User: What is the target, and where does the binder sit?

Expert: It is a gammaproteobacterial nucleotidyl transferase of the AbiEii/AbiGii toxin family. The site centres on a methionine-containing loop and the nearby N-terminus.

User: Here is the target: MFYLELFKQLERHNVRYLLVGGLAMNLHGVPRMTMDIDIILLLDDKNLDSFIETAKAMKLTPAIPVALEDILDAGKRKQWIDEKNLIAFPLRSEDGGAPALDVVLSHNLDMDTALKNASKKKLGDTTVLVASIDDMIKLKQLAGRKQDLSDIEQLQRIKP

And the starting 83-residue minibinder: MARRYRFEDLSPDDQEQYRHFPMDGQPPLSADEVVLERPTRSQLETTKLAVEDVLADPDISDPEIRRKFRMLLRIVERQLRRL

Modelled complex:
């Protein structure tokens, strides 16, 4: 299954990431129909290189007219966010049948702290690194959409 | 591919899905229009796997949470049969 292989490859390449979005909601106990996989990456060069290797092994390419390696360029990332309102860097498989992978670029987490607080969750026969419930709430407060307010209430109810 | 529909034109199964489990990241358009993107087999299998793992977890015992996950599982399995 494509997503199990993706998470196995992220682990194999030692990519430092957090799962967020609908799949993360499910794994915390808030049911969602999952359409896309959303991750946040630590944006240092070594980690981005490891992510690029993972994307190549999975035959993922950008769904926008840029090179995969452009994610390494901090100036291009800033331009995408500021000038094109690109909240996430979208990737698609070559066959078009696999779901989208979005690398969230615009967020308010301190990634060093967020990675330390991450939850390890089971997904089938693999383990995924999931943003903590508190960090999920923080991300949704930033977005502020009507659905995000409902998600915050549900996340608060399930906190230990 | 995402398509725009009137809510009342959706099948009863699609209405149930949209009412209880709106698509992640989709804003509502209006009371009369919804955007429906049909999940791929891979998306449905991933959702099913996550739901099954949650339902198998003895620490998730709240009956209302479990009921909602069972409803989601039923919807996902139905859509898989339609593929």
């Amino acid at each position: 299954m494509f997503y199990l292989e993706l998470f196995k490859q992220l682990e194999r390449h030692n990519v430092r990431y957090l799962l967020v979005g609908g799949l993360a909601m499910n794994l915390h106990g808030v049911p969602r129909m999952t359409m896309d996989i959303d991750i946040i990456l630590l944006l240092d060069d070594k980690n981005l290189d490891s992510f690029i290797e993972t994307a190549k092994a999975m035959k993922l390419t950008p769904a926008i007219p840029v090179a995969l390696e452009d994610i390494l360029d901090a100036g291009k990332r800033k331009q995408w966010i500021d000038e094109k309102n690109l909240i996430a860097f979208p990737l698609r498989s070559e066959d078009g049948g696999a779901p989208a992978l979005d690398v969230v670029l615009s967020h308010n987490l301190d990634m060093d702290t967020a990675l330390k607080n991450a939850s390890k969750k089971k997904l089938g026969d693999t383990t995924v690194l999931v943003a903590s419930i508190d960090d999920m709430i923080k991300l949704k407060q930033l977005a502020g959409r009507k659905q995000d307010l409902s998600d915050i209430e549900q996340l608060q109810r399930i906190k230990p | 591919m995402a398509r725009r529909y009137r809510f009342e034109d959706l099948s009863p199964d699609d209405q149930e899905q949209y009412r209880h489990f709106p698509m992640d990241g989709q804003p509502p358009l209006s009371a009369d229009e919804v955007v429906l993107e049909r999940p791929t087999r891979s998306q449905l299998e991933t959702t099913k796997l996550a739901v099954e793992d949650v339902l198998a977890d003895p620490d998730i015992s709240d009956p209302e949470i479990r009921r909602k996950f069972r409803m989601l599982l039923r919807i996902v399995e139905r859509q898989l049969r339609r593929l």

How should I read the results?

Expert: All structures and binding changes are computed, not measured. Each step makes replacements in the binder and is compared with the template, the best design so far.

User: What does E45T+F69V do?

Expert: Glu45 grazes the target's Met1, while Phe69 lies against its Asn26, Gly29, Val30 and Pro31. The variant is predicted to bind worse. Thr45 meets Met1, but Val69 keeps only Pro31, probably being too small to cover the loop.

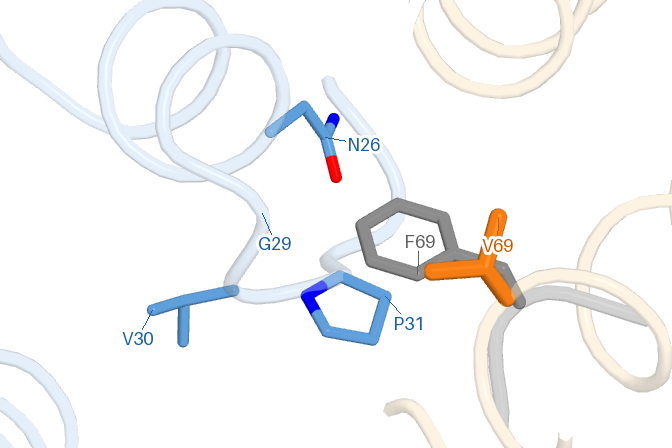
F69V beside the target's Asn26 and Gly29 to Pro31, with old side chains gray, new ones orange and target residues blue. The close-ups each come from a single predicted structure, whose polar contacts are dashed; a bond that most other predictions lack is treated as absent in the text.

User: And Q17Y+I75A?

Expert: Gln17 rests on the target's Met33, which Ile75 brushes. The predicted effect is negative. Tyr17 gains no additional partner and Ala75 has no lasting contact, perhaps leaving Met33 less covered.

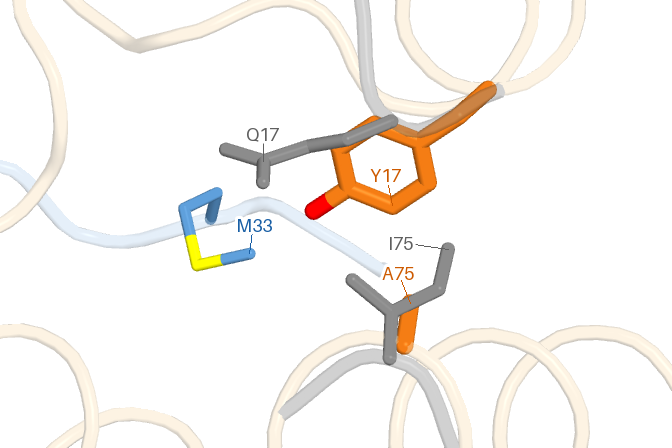
Q17Y+I75A around the target's Met33.

User: What about T46N+T47Y?

Expert: In the second helix, Thr46 touches the target's Tyr3 and Leu23; Thr47 touches Met33 and hydrogen-bonds to Thr34's backbone. This is a better predicted binder and becomes the template. Asn46 contacts the target's Met1, Phe2, Tyr3 and Pro99, bonding to the Phe2 and Tyr3 backbone. Tyr47 lies along Met33 to Met35 and bonds to Asn26 and Arg32's backbone. Both plausibly help by combining packing with hydrogen bonds.

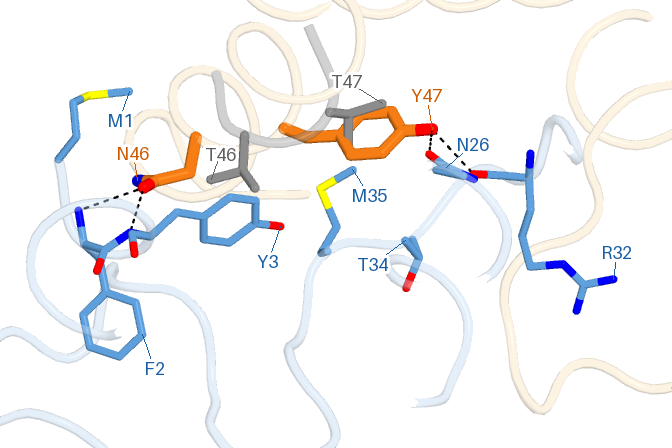
T46N+T47Y with the target's Met1 to Tyr3, Asn26, Arg32, Thr34 and Met35.

User: How does N46V+A50L compare?

Expert: Asn46 holds the target's N-terminal backbone; Ala50 skims its Tyr3, Leu23 and Leu123. The pair is far inferior by the score. Leu50 reaches Leu23, Asn26, Leu27 and Leu123, but Val46 cannot make the amide's hydrogen bonds. That loss, or crowding by leucine, may be responsible.

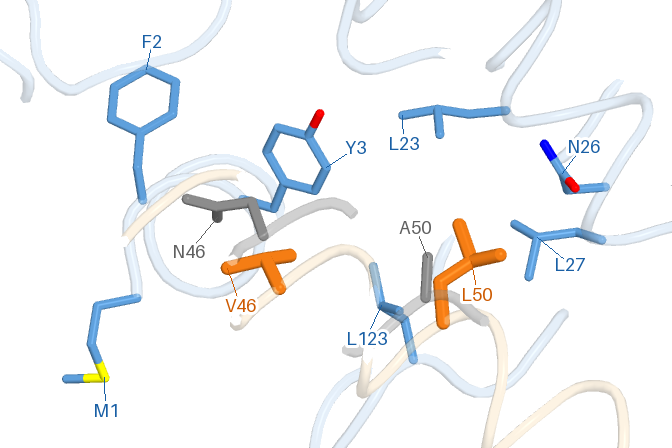
N46V+A50L near the target's Met1 to Tyr3, Leu23, Asn26, Leu27 and Leu123.

User: What happens with I60V+F69V?

Expert: Ile60 touches the target's Gly29, beside the patch under Phe69. Predicted binding is much worse. No reliable placement emerges, so it is only a guess that trimming both weakens one hydrophobic patch.

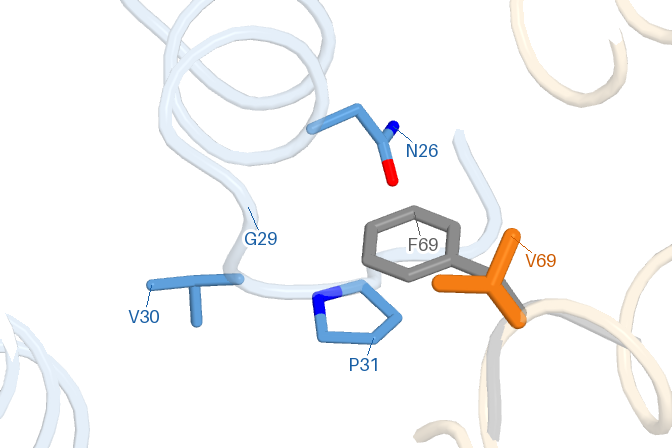
F69V with the target's Asn26 and Gly29 to Pro31.

User: And Y47K+A50G+K68A?

Expert: Tyr47 bridges the target's Asn26 and methionine loop, Ala50 sits near its Tyr3, and Lys68 touches its Pro31. The predicted effect is strongly negative. The binder docks differently, with Lys47 bonding to Tyr3 and Thr34's backbone, Ala68 meeting Asn26, and Gly50 hardly engaged. Losing the ring may matter, and glycine can destabilize helices.

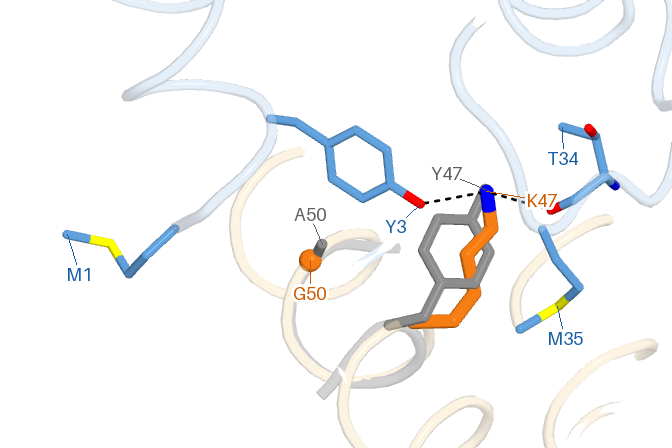
Y47K+A50G near the target's Met1, Tyr3, Thr34 and Met35, with the earlier binder superimposed.

User: What about Y47Q+F69L?

Expert: Both rings lie on the target's stretch from Asn26 to Met35. The result is a much poorer predicted binder. Gln47 bonds to the target's Arg32 and Thr34 backbone without tyrosine's packing, and Leu69 retains only Pro31. Hydrogen bonds alone apparently cannot offset the lost surface.

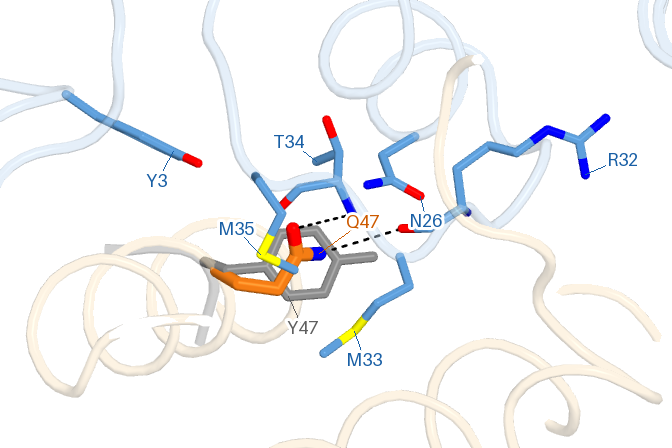
Y47Q with the target's Tyr3, Asn26 and Arg32 to Met35.

User: How does Q43N+N46Y fare?

Expert: Gln43 touches the target's Met35 and Pro99 and bonds to Asp36; Asn46 bonds to its N-terminal backbone. The variant is predicted to bind far worse. Asn43 bonds to Tyr3 but loses Pro99 and Asp36. Tyr46 meets Met1, Tyr3 and Leu23 without backbone bonds, suggesting that bulk cannot replace the amide.

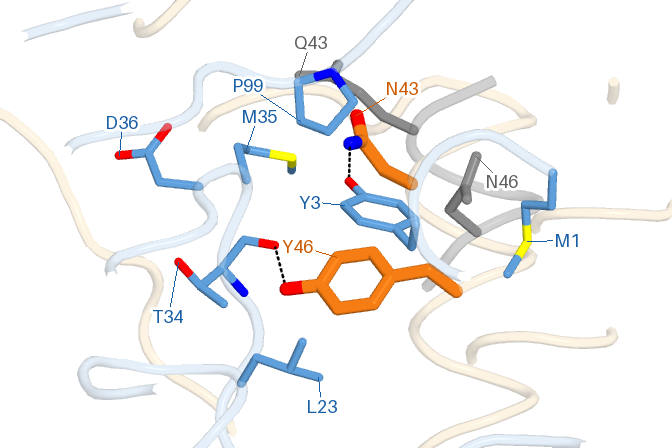
Q43N+N46Y near the target's Met1, Tyr3, Leu23, Thr34 to Asp36 and Pro99.

User: And D24Y+T40Y?

Expert: Asp24 forms a salt bridge with the target's Arg32 and bonds to Thr34; Thr40 bonds to Gly97's backbone. This is far inferior by the score. The complex is too uncertain to interpret, though bulky rings may fit these polar loop positions poorly.

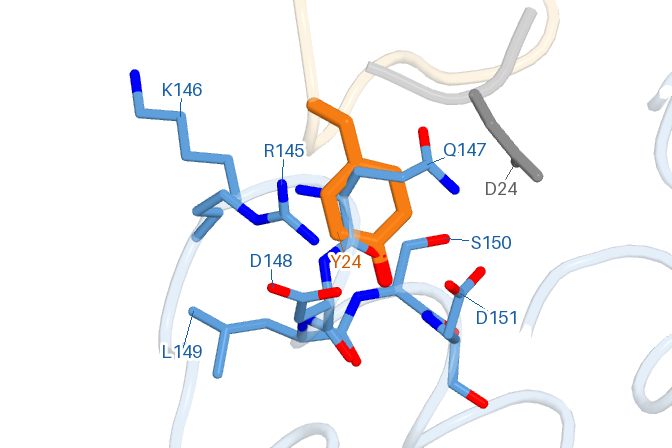
D24Y overlaid on the template's pose beside the target's Arg145 to Asp151.

User: What does D24N+Y47N+L72R do?

Expert: Asp24 pairs with the target's Arg32, Tyr47 lines its methionine loop, and Leu72 covers its Pro31 and Met33. The predicted effect is heavily negative. Asn24 loses the salt bridge, Asn47 only bonds to Thr34's backbone, and Arg72 keeps just Met33. Reduced packing is a likely contributor.

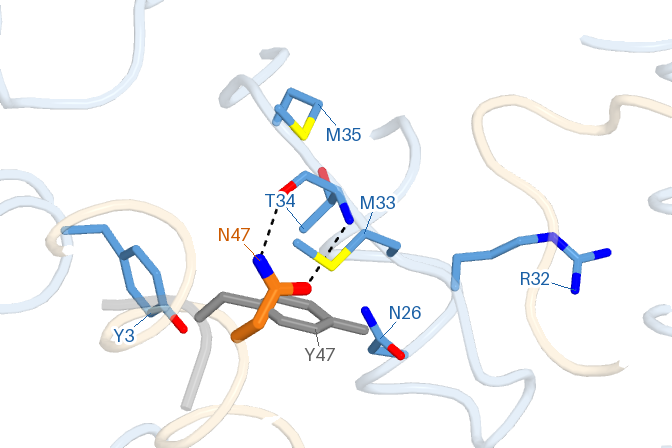
Y47N with the target's Tyr3, Asn26 and Arg32 to Met35.

User: What about Y47F+L72Q?

Expert: Tyr47 bonds to the target's Asn26 and Arg32, while Leu72 covers its Pro31 and Met33. The pair is predicted to bind much worse. Phe47 still lines the loop but lacks those bonds, and Gln72 loses Met33. The hydroxyl may matter, although the leucine's removal could also explain it.

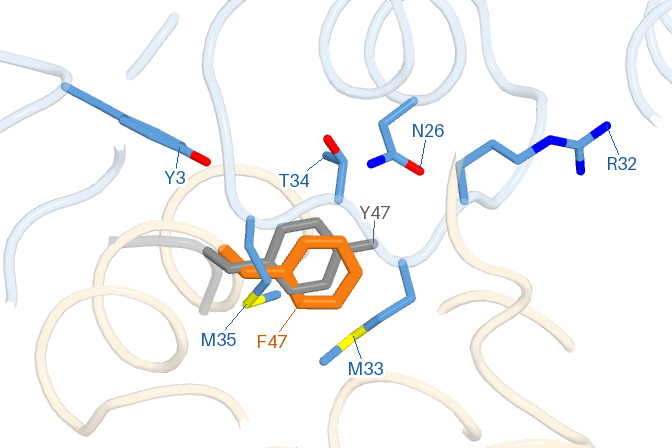
Y47F with the target's Tyr3, Asn26 and Arg32 to Met35.

User: And A50S+V76E?

Expert: Ala50 lightly contacts the target's Tyr3, Leu23 and Leu123, and Val76 grazes its Met33. This makes a far poorer predicted binder. No dependable arrangement is found; polar groups may be unwelcome beside these hydrophobic residues.

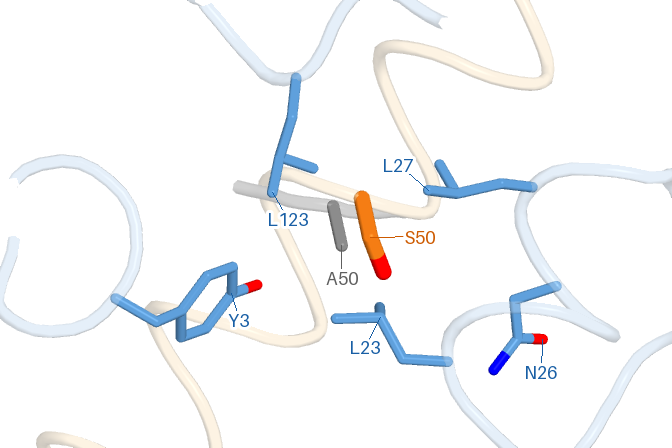
A50S near the target's Tyr3, Leu23, Asn26, Leu27 and Leu123.

User: How does L29D+V34L+Q43E compare?

Expert: The binder's Leu29 and Val34 have no persistent target contact; Gln43 meets the target's Met35, Pro99 and Asp36. The variant is superior by the score and becomes the template. Asp29 and Leu34 remain unengaged, and Glu43 keeps the packing but puts negative charge near Asp36. The binder's Asp24 loses its salt bridge, while its backbone and Gly25's bond to the target's Gln147. That loop shift might help, but the contacts single out no replacement.

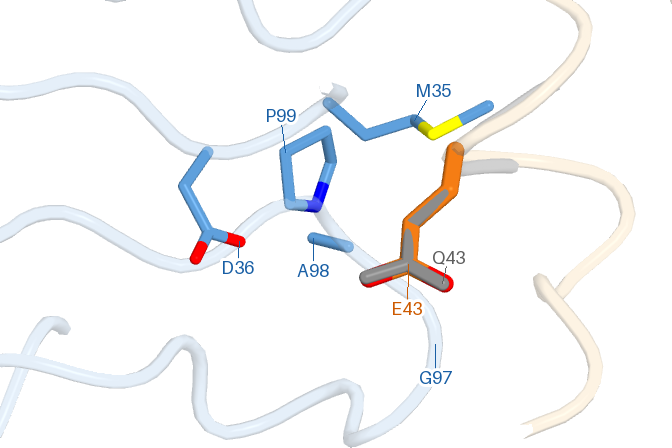
Q43E with the target's Met35, Asp36 and Gly97 to Pro99.

User: What happens with G25T+Q26Y?

Expert: Gly25's backbone bonds to the target's Gln147, and the binder's Gln26 brushes the target's Lys146. The predicted effect is negative. Neither new residue holds a contact, and Asp24 also loses Gln147. Glycine may permit a loop shape that threonine resists.

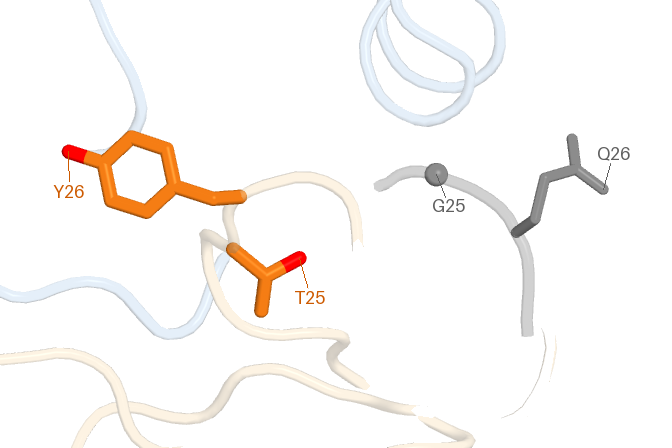
G25T+Q26Y with the earlier binder superimposed and no target residue near enough to draw.

User: And E45D+F69L?

Expert: Glu45 rests on the target's Met1, and Phe69 spans its Asn26 and Gly29 to Pro31. The variant is predicted to bind much worse. Asp45 keeps Met1, whereas Leu69 reaches only Pro31, making the missing ring the likelier cause.

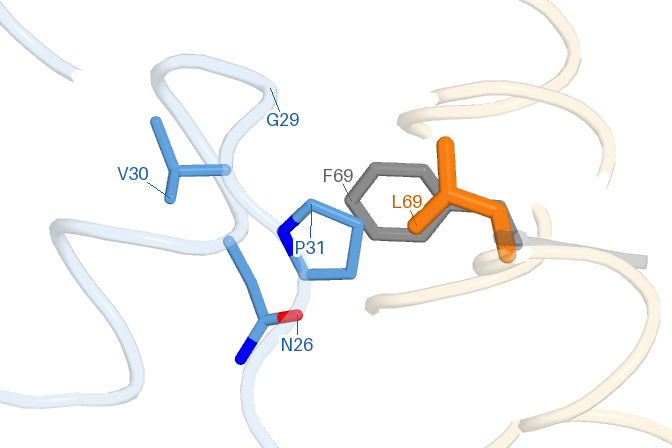
F69L with the target's Asn26 and Gly29 to Pro31.

User: What about E43Q+F69S?

Expert: Glu43 lies on the target's Met35 and Pro99, near Asp36; Phe69 covers the patch around its Pro31. The pair is far inferior by the score. Gln43 preserves the packing without the like charge, but Ser69 scarcely reaches Pro31, again pointing toward the lost ring.

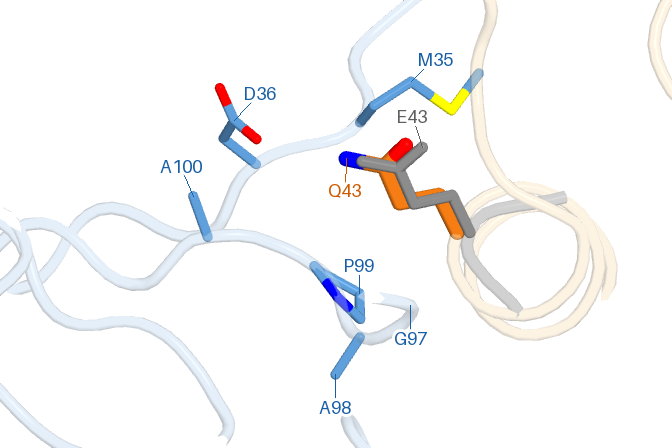
E43Q with the target's Met35, Asp36 and Gly97 to Ala100.

User: How does E43D+L49H fare?

Expert: Glu43 spans the target's Met35 and Pro99, and Leu49 touches its Met1 and Leu4. The predicted effect is strongly negative. Shorter Asp43 loses Pro99 and more polar His49 loses Leu4, so reach and hydrophobic contact may both count.

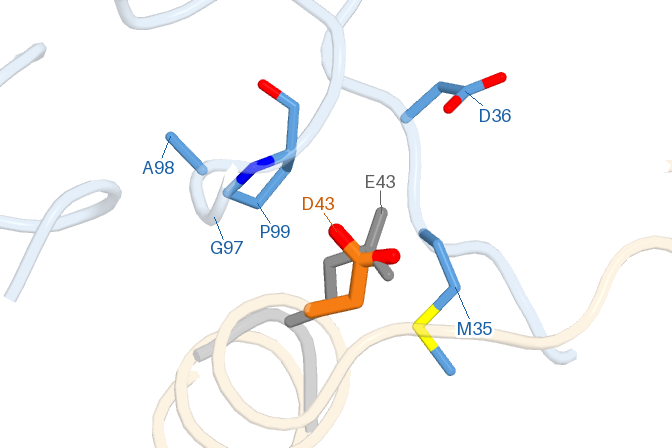
E43D with the target's Met35, Asp36 and Gly97 to Pro99.

User: And L44Q+I60K?

Expert: Leu44 skims the target's Met35, and Ile60 rests on its Gly29. The result is a much poorer predicted binder. Gln44 meets Met35, while Lys60 contacts His28 and Gly29 and bonds to Leu27's backbone. However, it approaches the target's Lys121, and repulsion may outweigh those gains.

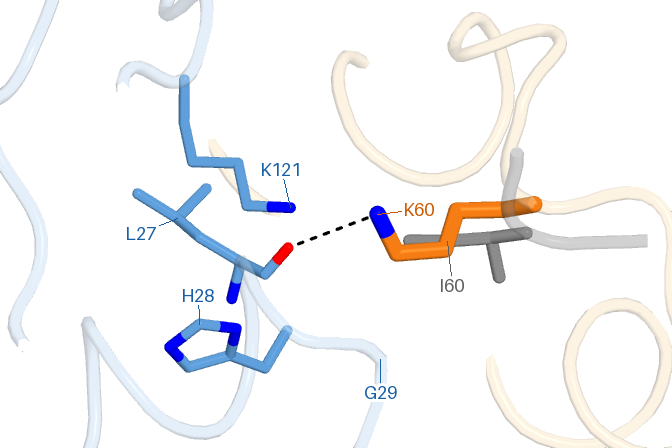
I60K with the target's Leu27 to Gly29 and Lys121.

User: Which design is best overall?

Expert: The one carrying L29D+V34L+Q43E+T46N+T47Y. It is predicted to bind far better than the start, with a confidently modelled interface.

Its sequence is: MARRYRFEDLSPDDQEQYRHFPMDGQPPDSADELVLERPTRSELENYKLAVEDVLADPDISDPEIRRKFRMLLRIVERQLRRL

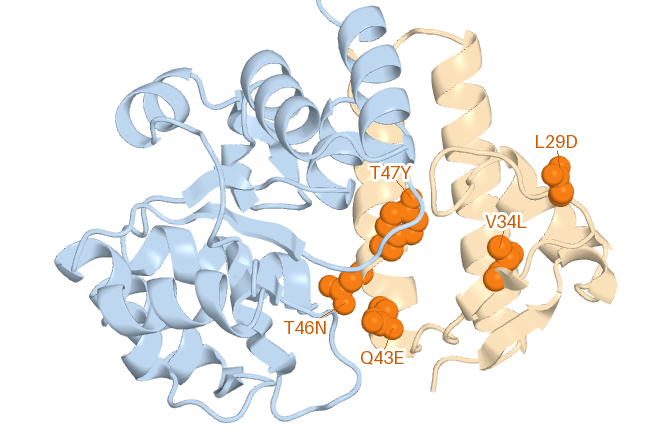
The final complex, with the target pale blue, the binder pale orange and replaced side chains as orange spheres.

User: What does this target want from a binder?

Expert: Replacements always came in groups, so individual roles are inferred. The predictions favor a small amide at binder position 46 for the target's N-terminal backbone, tyrosine at 47 to pack along the methionine loop and bond to Asn26, and phenylalanine at 69 over Gly29 to Pro31.

Around these, they favor hydrophobic residues at binder positions 49, 60 and 72, alanine at 50, glutamate or glutamine at 43 to reach the target's Pro99, and glycine at 25 beside its Gln147. They disfavor shrinking either ring, removing the hydrogen bonds at 46 or 47, adding bulk at 24 and 40, and placing positive charge near the target's Lys121.